# Minibinder substitutions against trigger factor

The target was the FKBP-type PPIase domain of *Mesoplasma florum* trigger factor.

Target sequence: GDIVTFDFKGFMNGEAFKGGEAKGHKLVIGSNQFIPGFEDSMIGLGLGEAKIDVTFPEGYTPELANKPATFELNIIEVKARELP

Starting binder: SSPVERFEAMMNRMFAAAEKSDDELIAFLITNHYLFVIYFRGYAKAEGKGIEKLSEDAVFAKAMKFFERELKKYLNQ

Modelled complex:
Amino acid sequence: GDIVTFDFKGFMNGEAFKGGEAKGHKLVIGSNQFIPGFEDSMIGLGLGEAKIDVTFPEGYTPELANKPATFELNIIEVKARELP
Amino acid sequence: SSPVERFEAMMNRMFAAAEKSDDELIAFLITNHYLFVIYFRGYAKAEGKGIEKLSEDAVFAKAMKFFERELKKYLNQ
């Protein structure tokens, strides 16, 4: 999968929540590392701003667990995996 | 490295994040959710805990309860 560099900031009920943001994060799409639904929602996004919605699973803190969140993304760079 | 070593290394990273702030721990968990599940499954198998049939959500919840207990011990030292 492609290597994506992006910023993200998470919101619940219109307010940013603790731990919901990062800048310059690198992720190989399909590596299956982020919370459920996050990477799937990034499929097909291009450079620039986007919004995705995910629902936190059980096991997170009470203010997050089982609640929907919106993440505002800024896709900075997309690199295709180099062929042999 | 062994399954126990991989899980312990991840736990130490999570302890370090939690020491910095709740924000750092939550950010770590958002970005490493499935890896934590995978490493906990490896640890649990090595310890003979029999969690192979549990869903990923159930395993994550168990792993978080385990982490929370260990974090309390870590912070009380």

However plausible they look, all structures and binding effects here are predictions, not measurements.

## Helix 2 and its surroundings

Introducing Gly42 to Ala into the starting binder sharply lowered predicted binding. Gly42, in helix 2, had no stable contact with the target, yet the candidate could not be reliably placed. The contacts did not explain this.

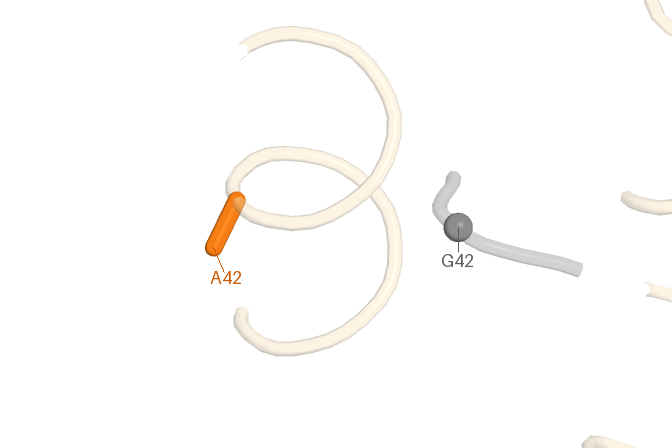
Gly42 to Ala overlaid on the earlier pose, old side chain gray and new orange, with no target residue (blue elsewhere) near enough to draw. Here and below, any dashes link polar atoms that lie close in one sampled model; only those that persist from model to model count as bonds in the text.

The Ile30 to Ala candidate was built from the running best, still the starting design, and was predicted to bind far more weakly. Ile30 had rested against target Ile35 and Phe56, with a backbone hydrogen bond to Ile35. No convincing complex emerged with alanine, probably too small to fill that hydrophobic site.

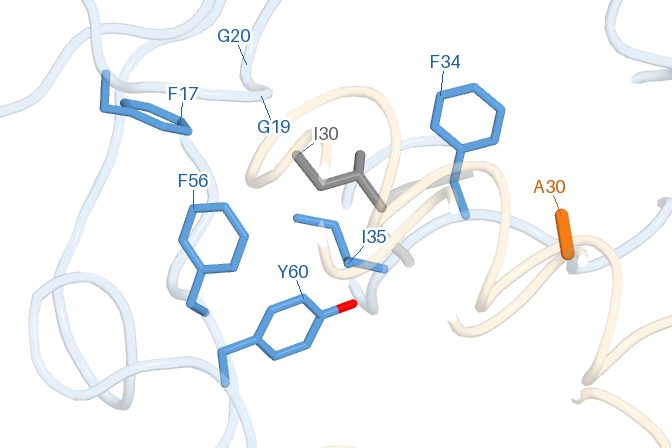
Ile30 to Ala on the earlier pose, near target Phe34, Ile35 and Phe56.

The computed verdict on Asp23 to Arg was strongly affinity-reducing. Asp23 had lain against target Lys18, and the candidate's placement became uncertain. Putting a positive charge beside that lysine plausibly caused repulsion.

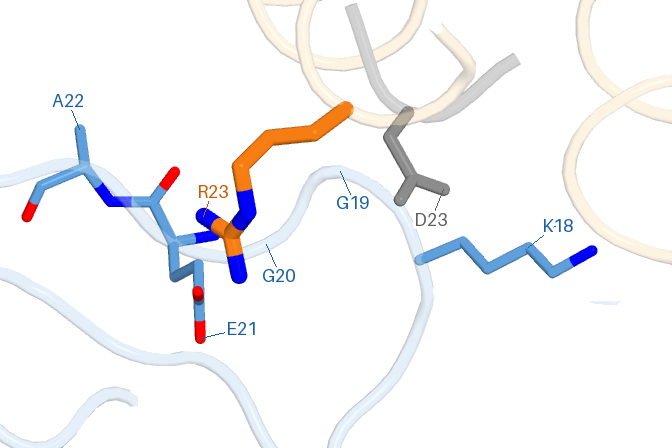
Asp23 to Arg on the earlier pose, near target Lys18 and Glu21.

After Ile30 to Glu, the binder was expected to bind far more loosely. No dependable binding mode remained, perhaps because burying a carboxylate beside target Ile35 and Phe56 would strip away its water without supplying a countercharge.

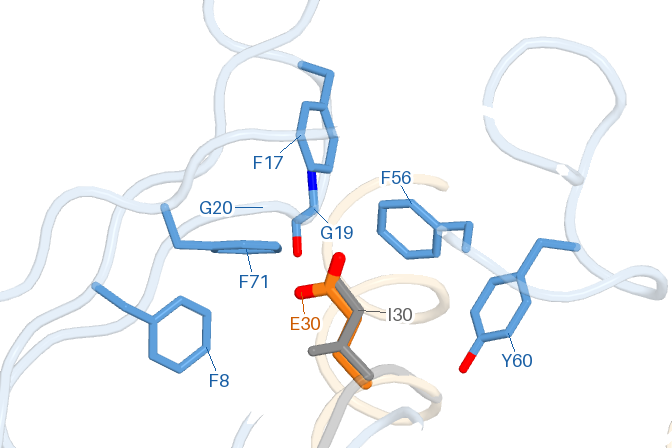
Ile30 to Glu on the earlier pose, among target Phe8, Phe56 and Phe71.

His33 to Lys: modelled binding deteriorated greatly versus the running best. His33 had touched target Ile35, Pro36 and Tyr60, hydrogen-bonding to Tyr60 and, backbone to backbone, to Gln33. The candidate's position was unresolved; flexible lysine presumably could not replace a compact ring that both packed and bonded.

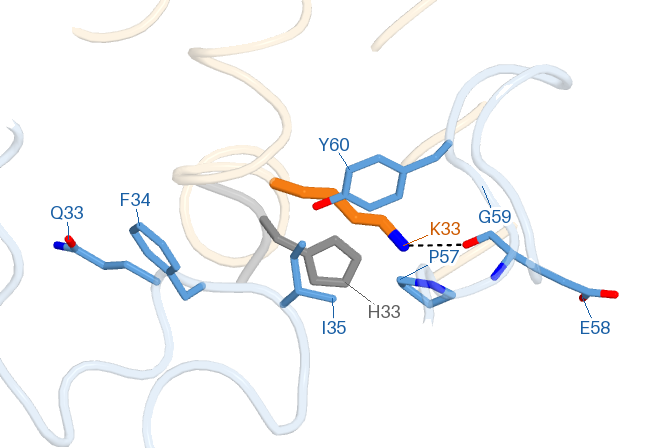
His33 to Lys, with target Gln33, Ile35 and Tyr60.

I'd call Ile26 to Trp with Ala27 to Leu a heavy loser for predicted binding. Ile26 had contacted target Lys18, Gly19 and Leu64, while Ala27 sat against Gly19, their backbones hydrogen-bonded. No trustworthy arrangement survived. Extra bulk may have crowded this loop, though neither substitution was isolated.

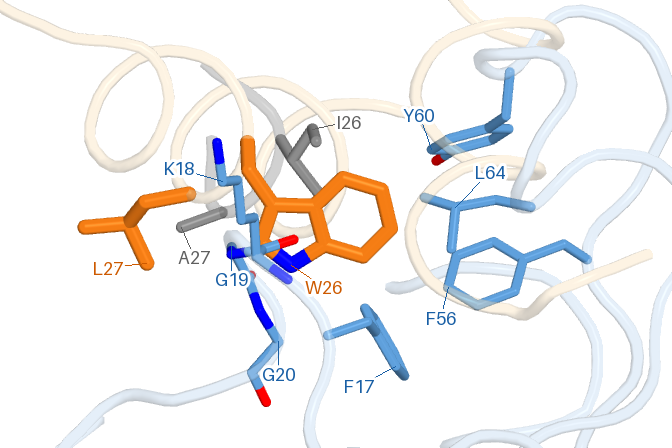
Ile26 to Trp and Ala27 to Leu on the earlier pose, near target Lys18, Gly19 and Leu64.

Introducing Ile30 to Val with Met64 to Thr lowered predicted binding. The complex became uncertain. Shorter side chains could have loosened either Ile30's hydrophobic packing or the contact from Met64, in helix 3, to target Gly59.

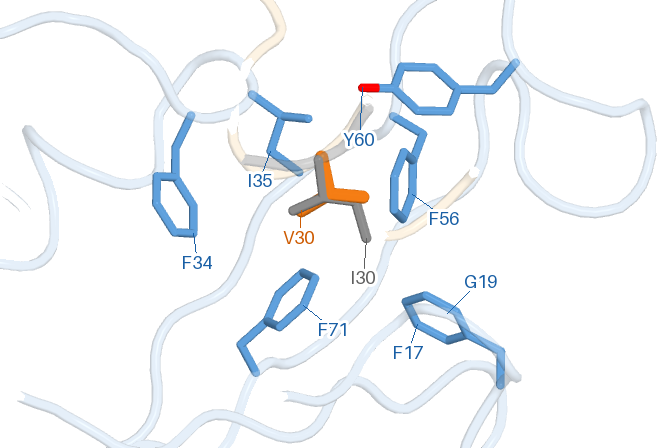
Ile30 to Val, with target Ile35, Phe56 and Phe71.

The candidate combining Asp23 to Pro and Asn32 to Arg was modelled as far weaker than the running best. Asp23 had met target Lys18, whereas Asn32 only grazed Gln33. Proline can disturb a helix, but with paired substitutions and no reliable structure, the cause stayed open.

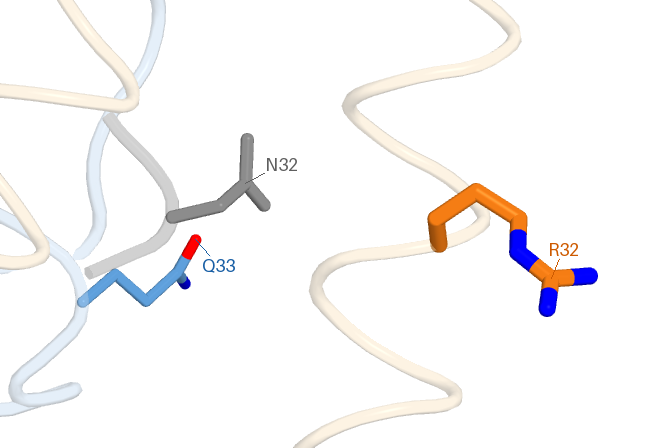
Asn32 to Arg on the earlier pose, beside target Gln33.

## The target loops around Gly59, Gly19 and Asn32

Glu68 to Arg registered as affinity-enhancing in the predictions and became the running best. Glu68, in helix 3, had lacked a lasting contact; arginine hydrogen-bonded to the backbone of target Gly59. Its reach and donor groups likely suited an exposed loop carbonyl. Meanwhile, binder Ile30 lost its packing with target Ile35, and binder Tyr34 with target Phe34.

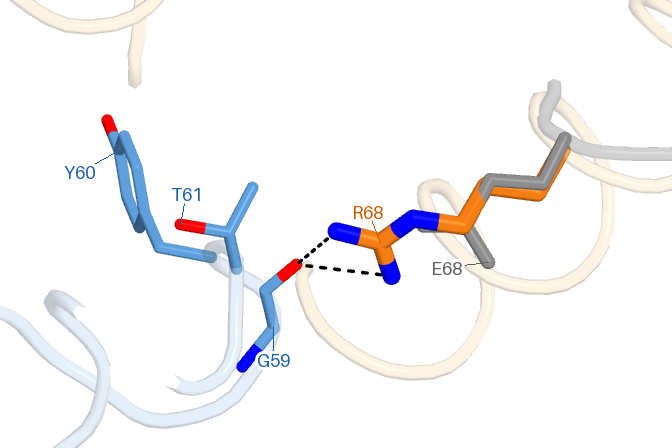
Glu68 to Arg, with target Gly59, Tyr60 and Thr61.

After Ile26 to His, the new running best was predicted to bind much more loosely, so isoleucine stayed. It had leaned on target Gly19 and Leu64, and the histidine candidate had no well-defined placement. As with tryptophan earlier, a ring may have fitted poorly here.

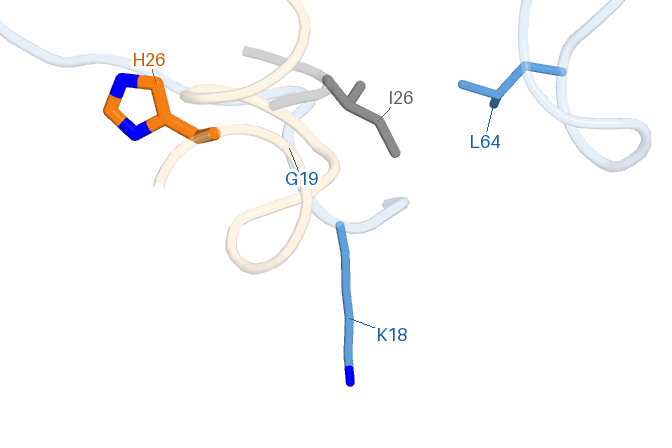
Ile26 to His on the earlier pose, near target Lys18, Gly19 and Leu64.

Ala27 to Thr with Ile38 to Arg: computed binding improved, and both were carried forward. Thr27 kept alanine's backbone hydrogen bond to target Gly19 and added one from its hydroxyl to that residue's backbone. Further along helix 2, Ile38 had made no persistent contact, whereas Arg38 bonded to the backbones of target Ser31 and Asn32. Either or both could have supplied the gain.

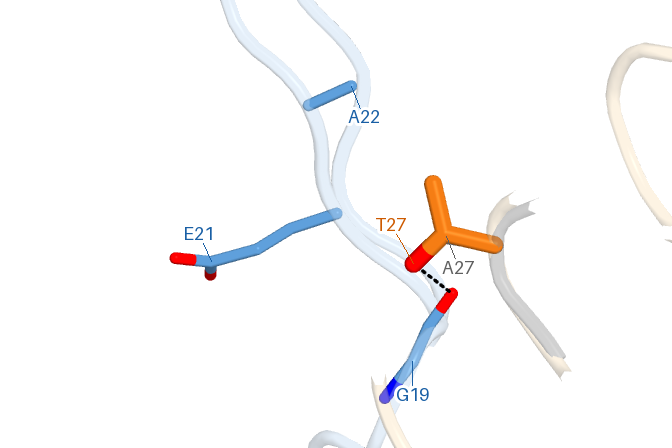
Ala27 to Thr, with target Gly19, Glu21 and Ala22.

I'd call Met64 to Trp a loser for predicted binding, and it was dropped. Methionine had nestled against target Gly59, which tryptophan only brushed. Binder Ile30 regained target Ile35 but lost the packing it had by then acquired with Phe8, Phe34 and Phe71, and binder Asp57 approached the like-charged target Glu58. The bulky ring may have shifted the whole binder.

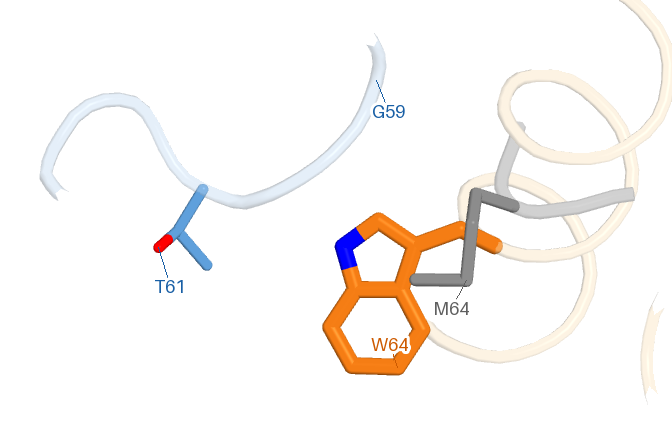
Met64 to Trp, with target Gly59 and Thr61.

## The aromatic site and its edge

Introducing Tyr34 to Arg greatly raised predicted binding, giving a new running best. Arginine preserved tyrosine's contacts with target Asn32, Gln33 and Pro36, including the backbone hydrogen bond to Gln33. It also reached target Phe34, which binder Ile30 stopped touching. Its flexible chain may have followed the loop better, although this modest change in contacts did not fully explain so large a gain.

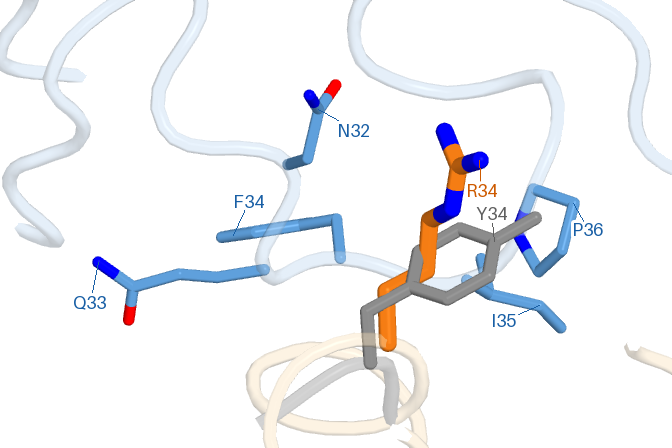
Tyr34 to Arg, with target Asn32, Gln33, Phe34 and Pro36.

The Ile30 to His candidate, built from that running best, was predicted to be weaker and was set aside. Histidine retained isoleucine's contacts with target Phe8, Phe56 and Phe71 and added hydrogen bonds involving Gly19 and Tyr60. However, binder Thr27 lost its backbone-to-backbone bond with target Gly19, while binder Ile26 and His33 parted from target Leu64 and Pro36, respectively. Accommodating a polar ring apparently cost more than its bonds returned.

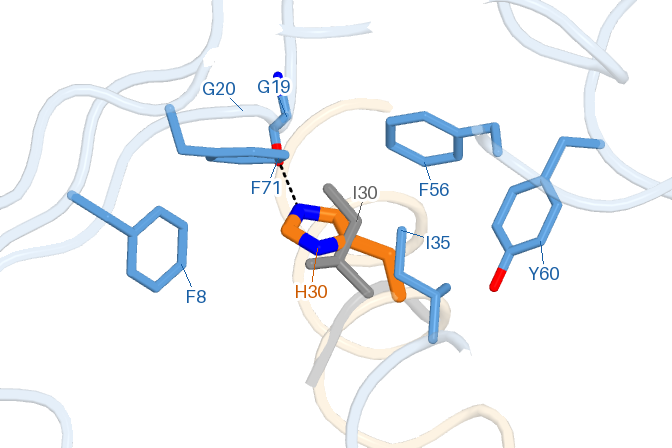
Ile30 to His, with target Phe8, Gly19, Phe56, Tyr60 and Phe71.

## Around target Pro57 and Glu58

Ala61 to Lys came out about affinity-neutral in the predictions and was not kept. Alanine, in helix 3, had scarcely reached target Glu58; lysine lay against it and formed a salt bridge. Binder Phe60 also met Glu58 and binder Arg34 bonded to target Asn32, but binder Met64 left Gly59. That loss, or competition from water, may have offset the gains.

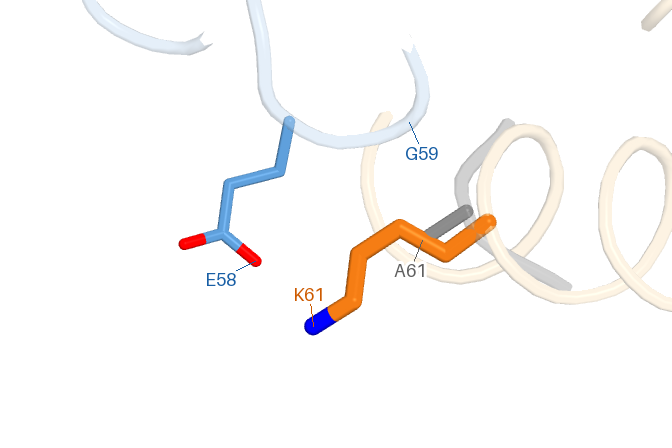
Ala61 to Lys, with target Glu58 and Gly59.

After Arg34 to Phe and Phe60 to Arg, the binder was expected to bind far more loosely. Like tyrosine before it, phenylalanine at binder position 34 missed target Phe34. Arg60 traded the old ring's contacts with target Gly59 and Tyr60 for Pro57. Binder Leu35 also left target Gln33, though binder Ile30 and Met64 picked up target Phe34 and Tyr60, respectively. The two substitutions' effects could not be separated.

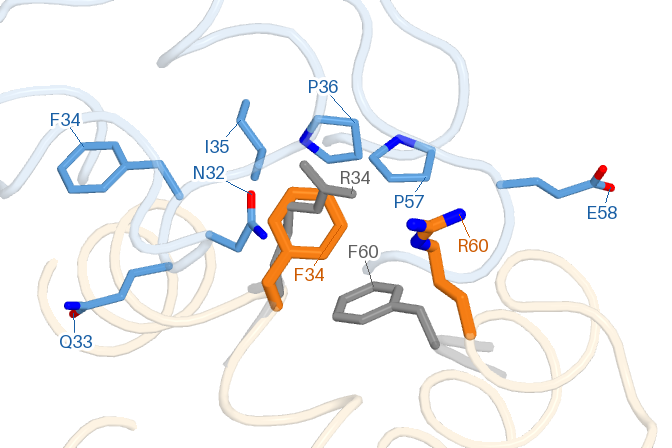
Arg34 to Phe and Phe60 to Arg, with target Gln33, Phe34, Pro36 and Pro57.

## The whole interface

The best design carried Ala27 to Thr, Tyr34 to Arg, Ile38 to Arg and Glu68 to Arg. Its interface was confidently modelled, and its predicted binding was far better than the start's.

Final sequence: SSPVERFEAMMNRMFAAAEKSDDELITFLITNHRLFVRYFRGYAKAEGKGIEKLSEDAVFAKAMKFFRRELKKYLNQ

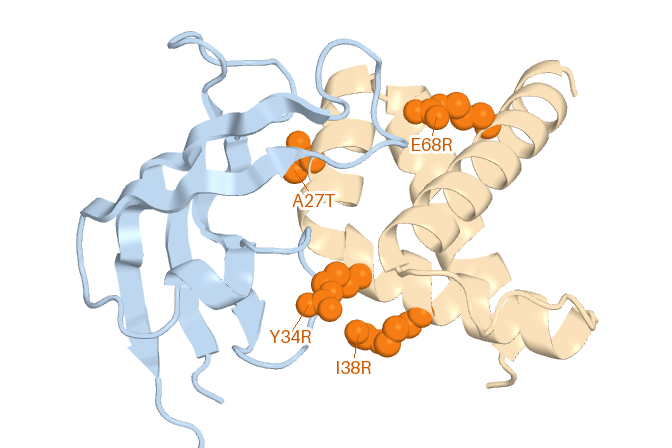
The final complex, target pale blue and binder pale orange, with side chains differing from the start as orange spheres.

The predictions favored a binder anchored by helix 2, with hydrophobic Ile30 against target Phe8, Phe56 and Phe71, and the His33 ring packed and hydrogen-bonded to target Tyr60. Along the target's Lys18 and Gly19, they preferred acidic Asp23, aliphatic Ile26 and a small residue at 27. Helix 3 retained nonpolar Phe60 and Met64 against the target's Gly59 loop.

Around that core, they favored arginine at binder position 34 for packing, and side chains able to donate hydrogen bonds to target loop backbones: Arg68, and Thr27 with Arg38 as a pair. They disfavored small, charged or polar replacements at binder position 30, rings at 26, arginine at 23, lysine at 33, tryptophan at 64 and alanine at 42. Added polar bonds brought no predicted benefit at 30 or 61, where existing contacts were lost in exchange.